# Design review: a nanobody against NIF3

The target is NGG1p interacting factor NIF3.

Target sequence: MEQIVKLIVAVPEAHEEKVRLALGKAGAGRIGNYDYCSFVYKGVGHYRPLEGTKPFIGEHGAIADVAEVHIATVCFVSDLPRVLAAMREAHPYEEIAYDIIPLRNHEFAHLVPRKNNNGKKHNGKKP

Starting nanobody, numbered sequentially rather than by an antibody scheme: EVQLVESGGGLVQAGGSLRLSCAASGFTDNNYLGTWYRQAPGKEREWVAAILSSGSASYADSVKGRFTISRDNSKNTVYLQMNSLKPEDTAVYYCNVFRLTRGKPLSEYWGQGTQVTVSS

Structure prediction before any mutation:
Amino acid sequence: MEQIVKLIVAVPEAHEEKVRLALGKAGAGRIGNYDYCSFVYKGVGHYRPLEGTKPFIGEHGAIADVAEVHIATVCFVSDLPRVLAAMREAHPYEEIAYDIIPLRNHEFAHLVPRKNNNGKKHNGKKP
Amino acid sequence: EVQLVESGGGLVQAGGSLRLSCAASGFTDNNYLGTWYRQAPGKEREWVAAILSSGSASYADSVKGRFTISRDNSKNTVYLQMNSLKPEDTAVYYCNVFRLTRGKPLSEYWGQGTQVTVSS
């Protein structure tokens, strides 16, 4: 199992779909036979733009409270340069708030084997 | 202005070793993703290895166990130690750096490449 990272990107709500889809198109969110996998949380970003910045939202010297979402996805390290380039192109901010967190899933993959689903139908409930 | 200069390539016999260096100038901190790619004649560029600012490293299956990526943050240099070289490792090796420095634009840089030739 190749090494993966968790990528978390803060984005204004109005740009969530554009950024989320750009990340997926570049290869983020591949989990088994699924792609474009992510989770989005709503929240409020807090920051104070300093001198020499060109804030997309907010004014210099004042703390801004901005309705944002966090897009949380996974990414193989081999895809990471392409995914970061796509994030930069799609994101409205020059100074993007993001986190890249190395994951240890590859060390424990043998403890979480894939379930065998030999043609059985689900009972209609989602997990 | 950020510039990347690869070095350390050359001709080596199968089973030998080389150490590639990628010296990055114009960086003010250690917040970057370092990546090595390679491209053999007539083939597409192939990802080889990457190292995060934390020192966490990842490798392509074809080089795992033989190559080691590392970094020296005091010199802003990324290294690729290549051991047990095989003729199929023959390629131009490219350094790629993604700048992750807060307060700076998210930027990608490429070196010009260094030739590695492995003779049988």

Every structure and binding outcome here comes from prediction, and none is measured.

## 1. Aspartate in place of Glu108

Introduce aspartate in place of Glu108 in the binder's CDR3 and predicted binding declines. The glutamate only grazes target Pro81, Ala85 and Arg88, and the variant cannot be placed reliably. A shorter acid may reach less well toward Arg88, though such light contacts do not establish the cause.

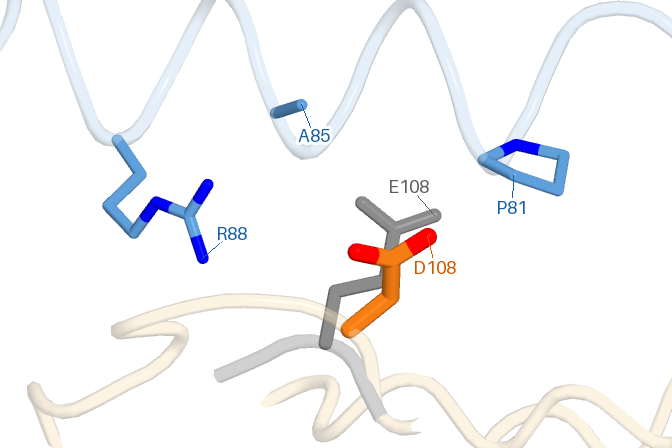
Aspartate (orange) in place of Glu108 (gray), overlaid on the parent pose, with target Pro81, Ala85 and Arg88 in blue. Only one of the repeated predictions is pictured each time, with dashes for its possible hydrogen bonds; only those that persist from model to model count as bonds in the text.

## 2. Threonine in place of Ala57

With threonine in place of Ala57 in CDR2, predicted affinity stays about the same. Either residue merely brushes target Gln3. Binder Trp47 loses its packing against target Val77, and binder Ser58 against target Gln3, at no evident net cost. The parent sequence keeps alanine.

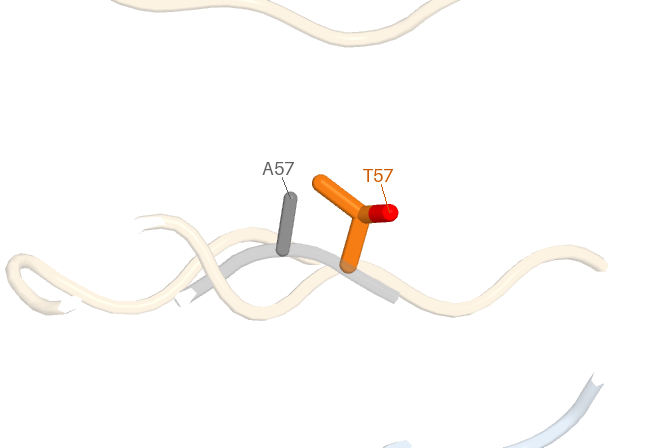
Threonine in place of Ala57, with no target residue near enough to draw.

## 3. Asparagine in place of Ser58

The variant with asparagine in place of Ser58 in CDR2 is predicted to have lower affinity. Serine fits against target Gln3 and Val77, whereas the variant has no dependable pose. The larger amide may crowd this spot.

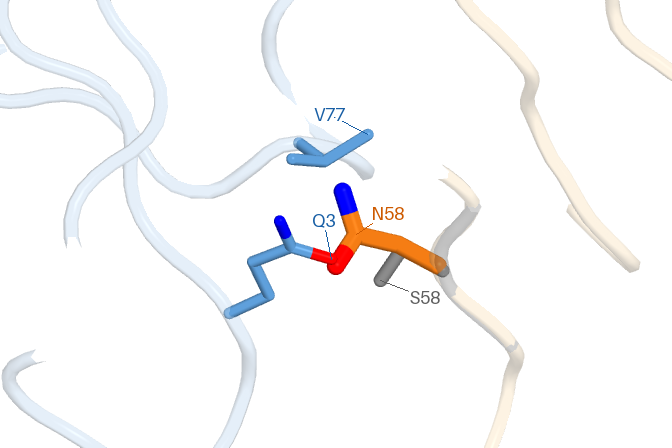
Asparagine in place of Ser58, overlaid on the parent pose beside target Gln3 and Val77.

## 4. Lysine in place of Gly103

Lysine in place of Gly103 in CDR3 underperforms the parent sequence in prediction. Glycine makes only glancing contact with target Glu95. Lysine could in principle pair with that acid, but no convincing complex emerges. The loop may need glycine's backbone freedom.

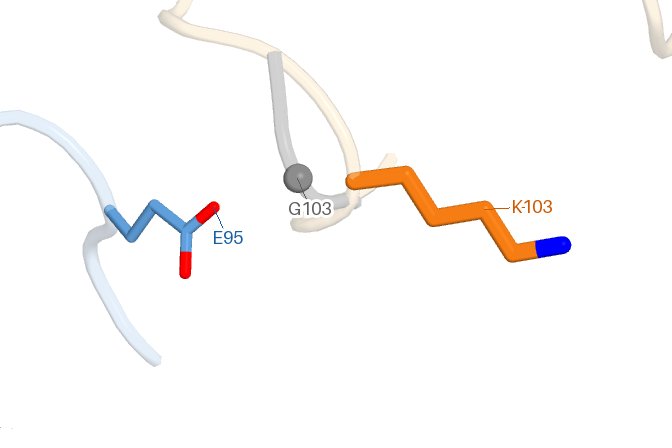
Lysine in place of Gly103, with target Glu95.

## 5. Tyrosine in place of Gly103

With tyrosine in place of binder Gly103, the modelled grip on the target loosens. The faint contact with target Glu95 gives way to an uncertain pose. A neutral ring and a charged chain both fare poorly, suggesting a problem of space or loop shape.

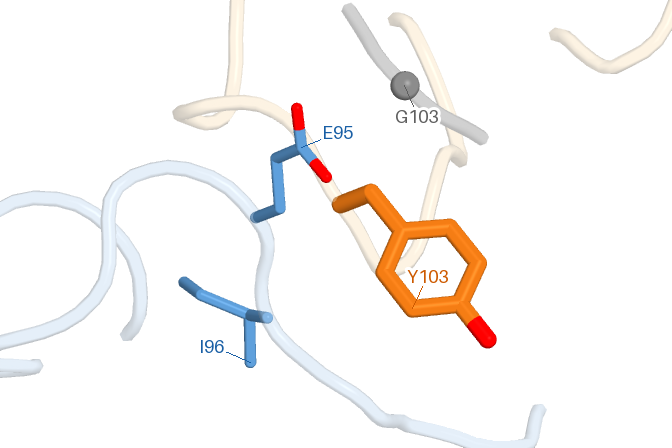
Tyrosine in place of Gly103, overlaid on the parent pose beside target Glu95 and Ile96.

## 6. Asparagine in place of Leu52

Computed binding worsens with asparagine in place of Leu52 in CDR2. Leucine rests against target Pro102, while the variant finds no clear placement. A polar amide is probably a poor partner for proline's nonpolar ring.

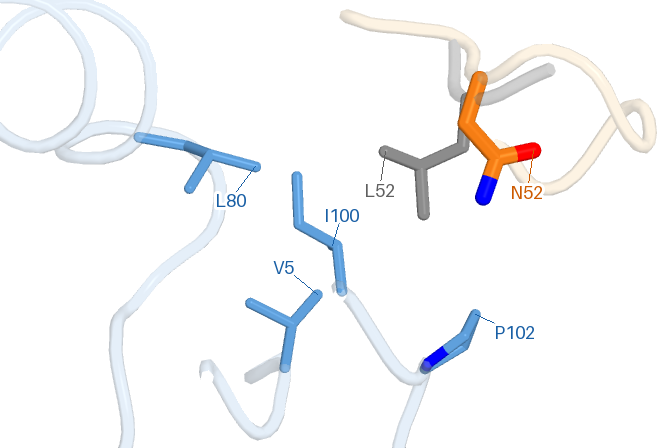
Asparagine in place of Leu52, overlaid on the parent pose beside target Val5, Leu80, Ile100 and Pro102.

## 7. Tryptophan in place of Arg102

Put tryptophan in place of Arg102 in CDR3 and the result is a decline in predicted binding. Arginine hydrogen-bonds to the backbone of target Tyr98, and the variant's position is unresolved. A rigid indole presumably cannot reproduce arginine's flexible, polar reach.

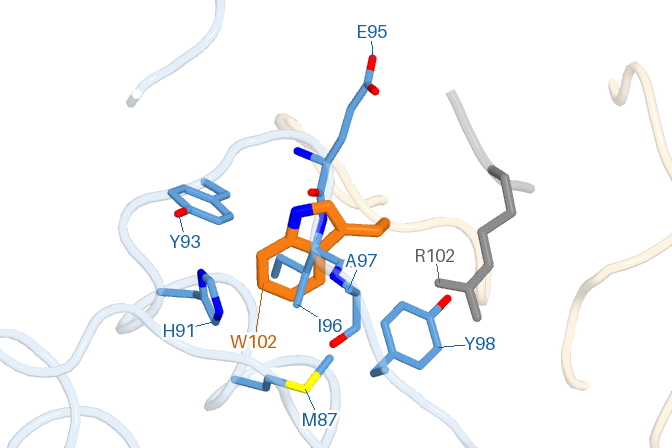
Tryptophan in place of Arg102, overlaid on the parent pose near target residues including Met87, Glu95 and Tyr98.

## 8. Tryptophan in place of Phe98

With tryptophan in place of Phe98 in CDR3, predicted affinity goes up sharply. Phenylalanine lies against the target's helical residues Pro81, Leu84 and Ala85. Tryptophan keeps the latter two and trades Pro81 for Arg88. Its broader ring plausibly covers this helix better, since an arginine side chain also offers a packing surface.

CDR2 contacts change too, and may contribute. Binder Leu52 moves from target Pro102 to Leu80, while binder Ser58 leaves target Gln3, packs against Ser78 and hydrogen-bonds to Glu2. Framework Trp47 loses its contact with target Val77. This variant becomes the parent sequence.

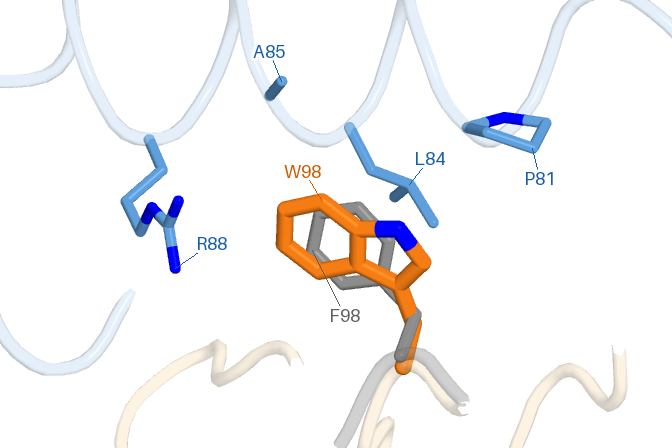
Tryptophan in place of Phe98, with target Pro81, Leu84, Ala85 and Arg88.

## 9. Serine in place of Gly103

Serine in place of binder Gly103 is predicted to be strongly affinity-lowering. Glycine again only skims target Glu95, and the variant lacks a trustworthy pose. That even a small side chain is disfavored points toward a backbone conformation that suits glycine.

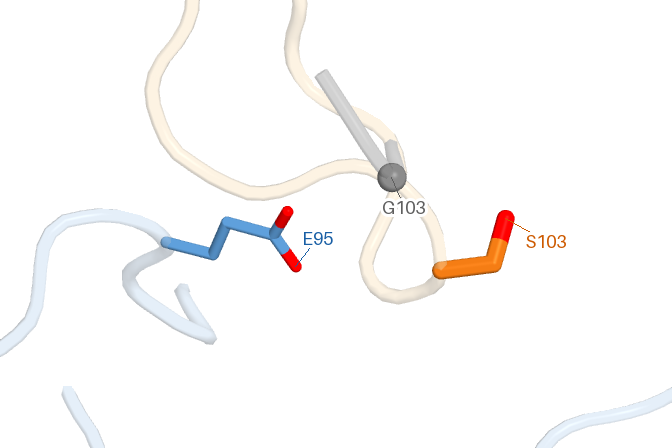
Serine in place of Gly103, with target Glu95.

## 10. Glycine in place of Arg102

Glycine in place of binder Arg102 falls far short of the parent sequence in predicted binding. In this parent, arginine forms a salt bridge with target Asp99. Glycine instead makes a backbone-to-backbone hydrogen bond with target Tyr98, and the pose shifts.

Binder Trp47, Leu52 and Ser56 gain packing against target Pro81, Val77 and Gln3, respectively, while binder Leu33, Leu52 and Trp98 lose target Pro81, Leu80 and Ala85. The new contacts apparently cannot make up for the lost charge pair and helix packing.

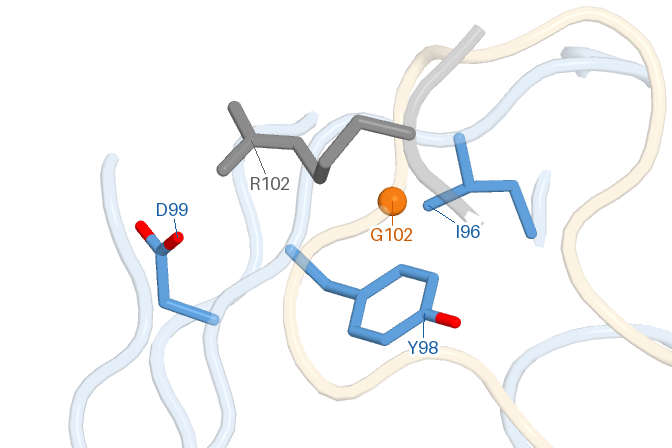
Glycine in place of Arg102, with target Ile96, Tyr98 and Asp99.

## 11. Isoleucine in place of Leu33

With isoleucine in place of Leu33 in CDR1, the predicted grip loosens greatly. Leucine nestles against target Leu80 and Pro81, but the variant yields no reliable arrangement. The two residues are similar in size and hydrophobicity, so isoleucine's branching next to the backbone is the likely difficulty.

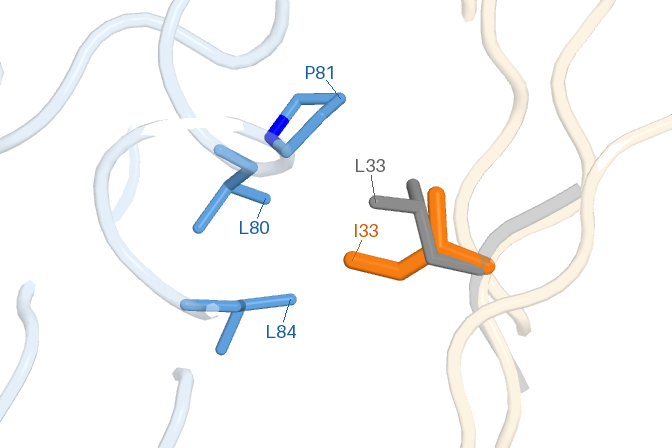
Isoleucine in place of Leu33, overlaid on the parent pose beside target Leu80, Pro81 and Leu84.

## 12. Serine in place of Thr35

For serine in place of Thr35 in CDR1, the computed verdict is much worse binding. Threonine scarcely reaches target Pro81, and serine makes no consistent target contact. The contacts do not explain so large a loss, though the missing methyl group may support neighboring binder residues.

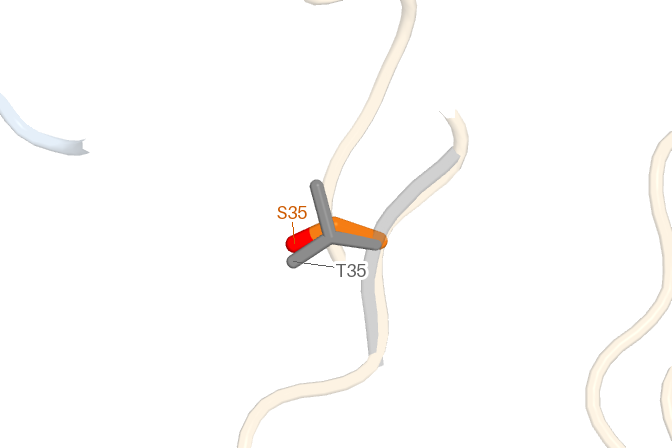
Serine in place of Thr35, with the parent overlaid on the variant's pose and no target residue near enough to draw.

## 13. Arginine in place of Ser58

Introduce arginine in place of binder Ser58 and predicted binding declines steeply. Serine hydrogen-bonds to target Glu2 and sits against Val77 and Ser78. Although arginine's charge complements Glu2, the variant settles into no credible pose. As with asparagine, size may be the obstacle.

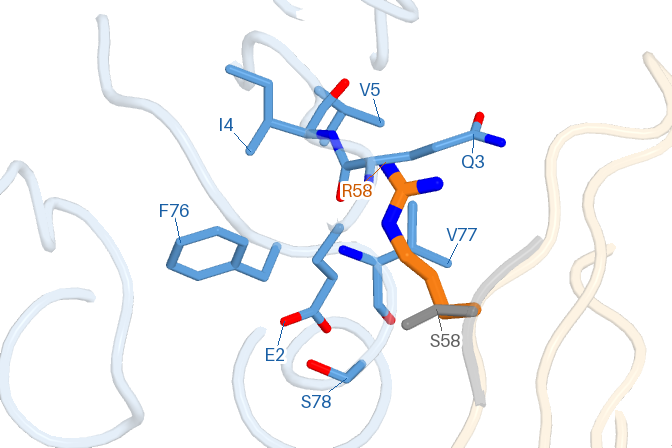
Arginine in place of Ser58, overlaid on the parent pose near target residues including Glu2, Gln3, Val77 and Ser78.

## 14. Isoleucine in place of Trp98

With isoleucine in place of binder Trp98, expected affinity goes down by a wide margin. Tryptophan spans target Leu84, Ala85 and Arg88, whereas the variant's placement is doubtful. Hydrophobicity alone seems insufficient, and the helix appears to prefer a broad aromatic face.

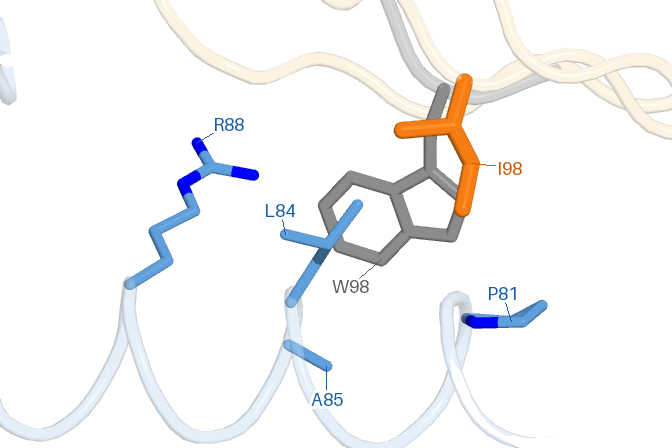
Isoleucine in place of Trp98, with target Pro81, Leu84, Ala85 and Arg88.

## 15. Glycine in place of Ser58

Glycine in place of binder Ser58 is predicted to enhance affinity. It gives up serine's hydrogen bond to target Glu2 and retains only slight contact with Val77 and Ser78. In exchange, the backbone of binder Ala57 hydrogen-bonds to target Gln3, and framework Lys64 forms a salt bridge with target Glu2.

Removing the side chain may let this segment settle against the target, consistent with the losses for the larger asparagine and arginine. The substitution is carried forward.

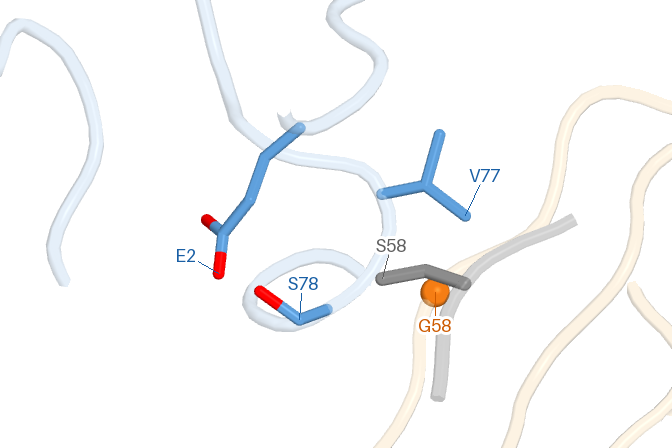
Glycine in place of Ser58, with target Glu2, Val77 and Ser78.

## The resulting design

The best design combines tryptophan in place of Phe98 with glycine in place of Ser58. Its predicted binding is far better than the starting nanobody's, with moderate confidence in the modelled interface.

Final sequence: EVQLVESGGGLVQAGGSLRLSCAASGFTDNNYLGTWYRQAPGKEREWVAAILSSGSAGYADSVKGRFTISRDNSKNTVYLQMNSLKPEDTAVYYCNVWRLTRGKPLSEYWGQGTQVTVSS

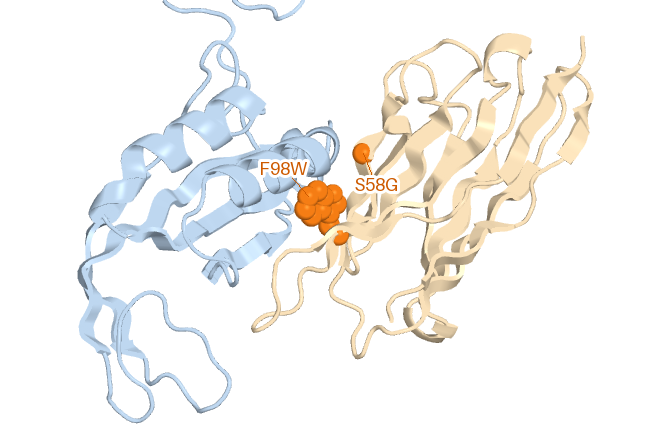
The final complex, with the target in pale blue, the binder in pale orange and substituted positions 98 and 58 as orange spheres.

## What this target wants

The predictions favor nonpolar coverage of the target's helical surface. A broad aromatic at binder position 98, best filled by tryptophan among those tried, meets target Leu84, Ala85 and Arg88. Binder Leu33 covers target Leu80 and Pro81, and binder Leu52 joins it on Leu80. Binder Trp47, Leu100 and Leu106 add packing, though alternatives there are untested.

Around this patch, the models favor complementary charges: binder Arg102 with target Asp99, binder Glu108 with target Arg88, and binder Lys64 with target Glu2. They also prefer glycine at binder positions 58 and 103, and threonine at 35.

In the binder, the predictions argue against bulk at 58, side chains at 103, a polar amide at 52, isoleucine at 98 and loss of Arg102. Even conservative substitutions at Leu33, Thr35 and Glu108 lower predicted binding, so chemical similarity is a poor guarantee at this interface.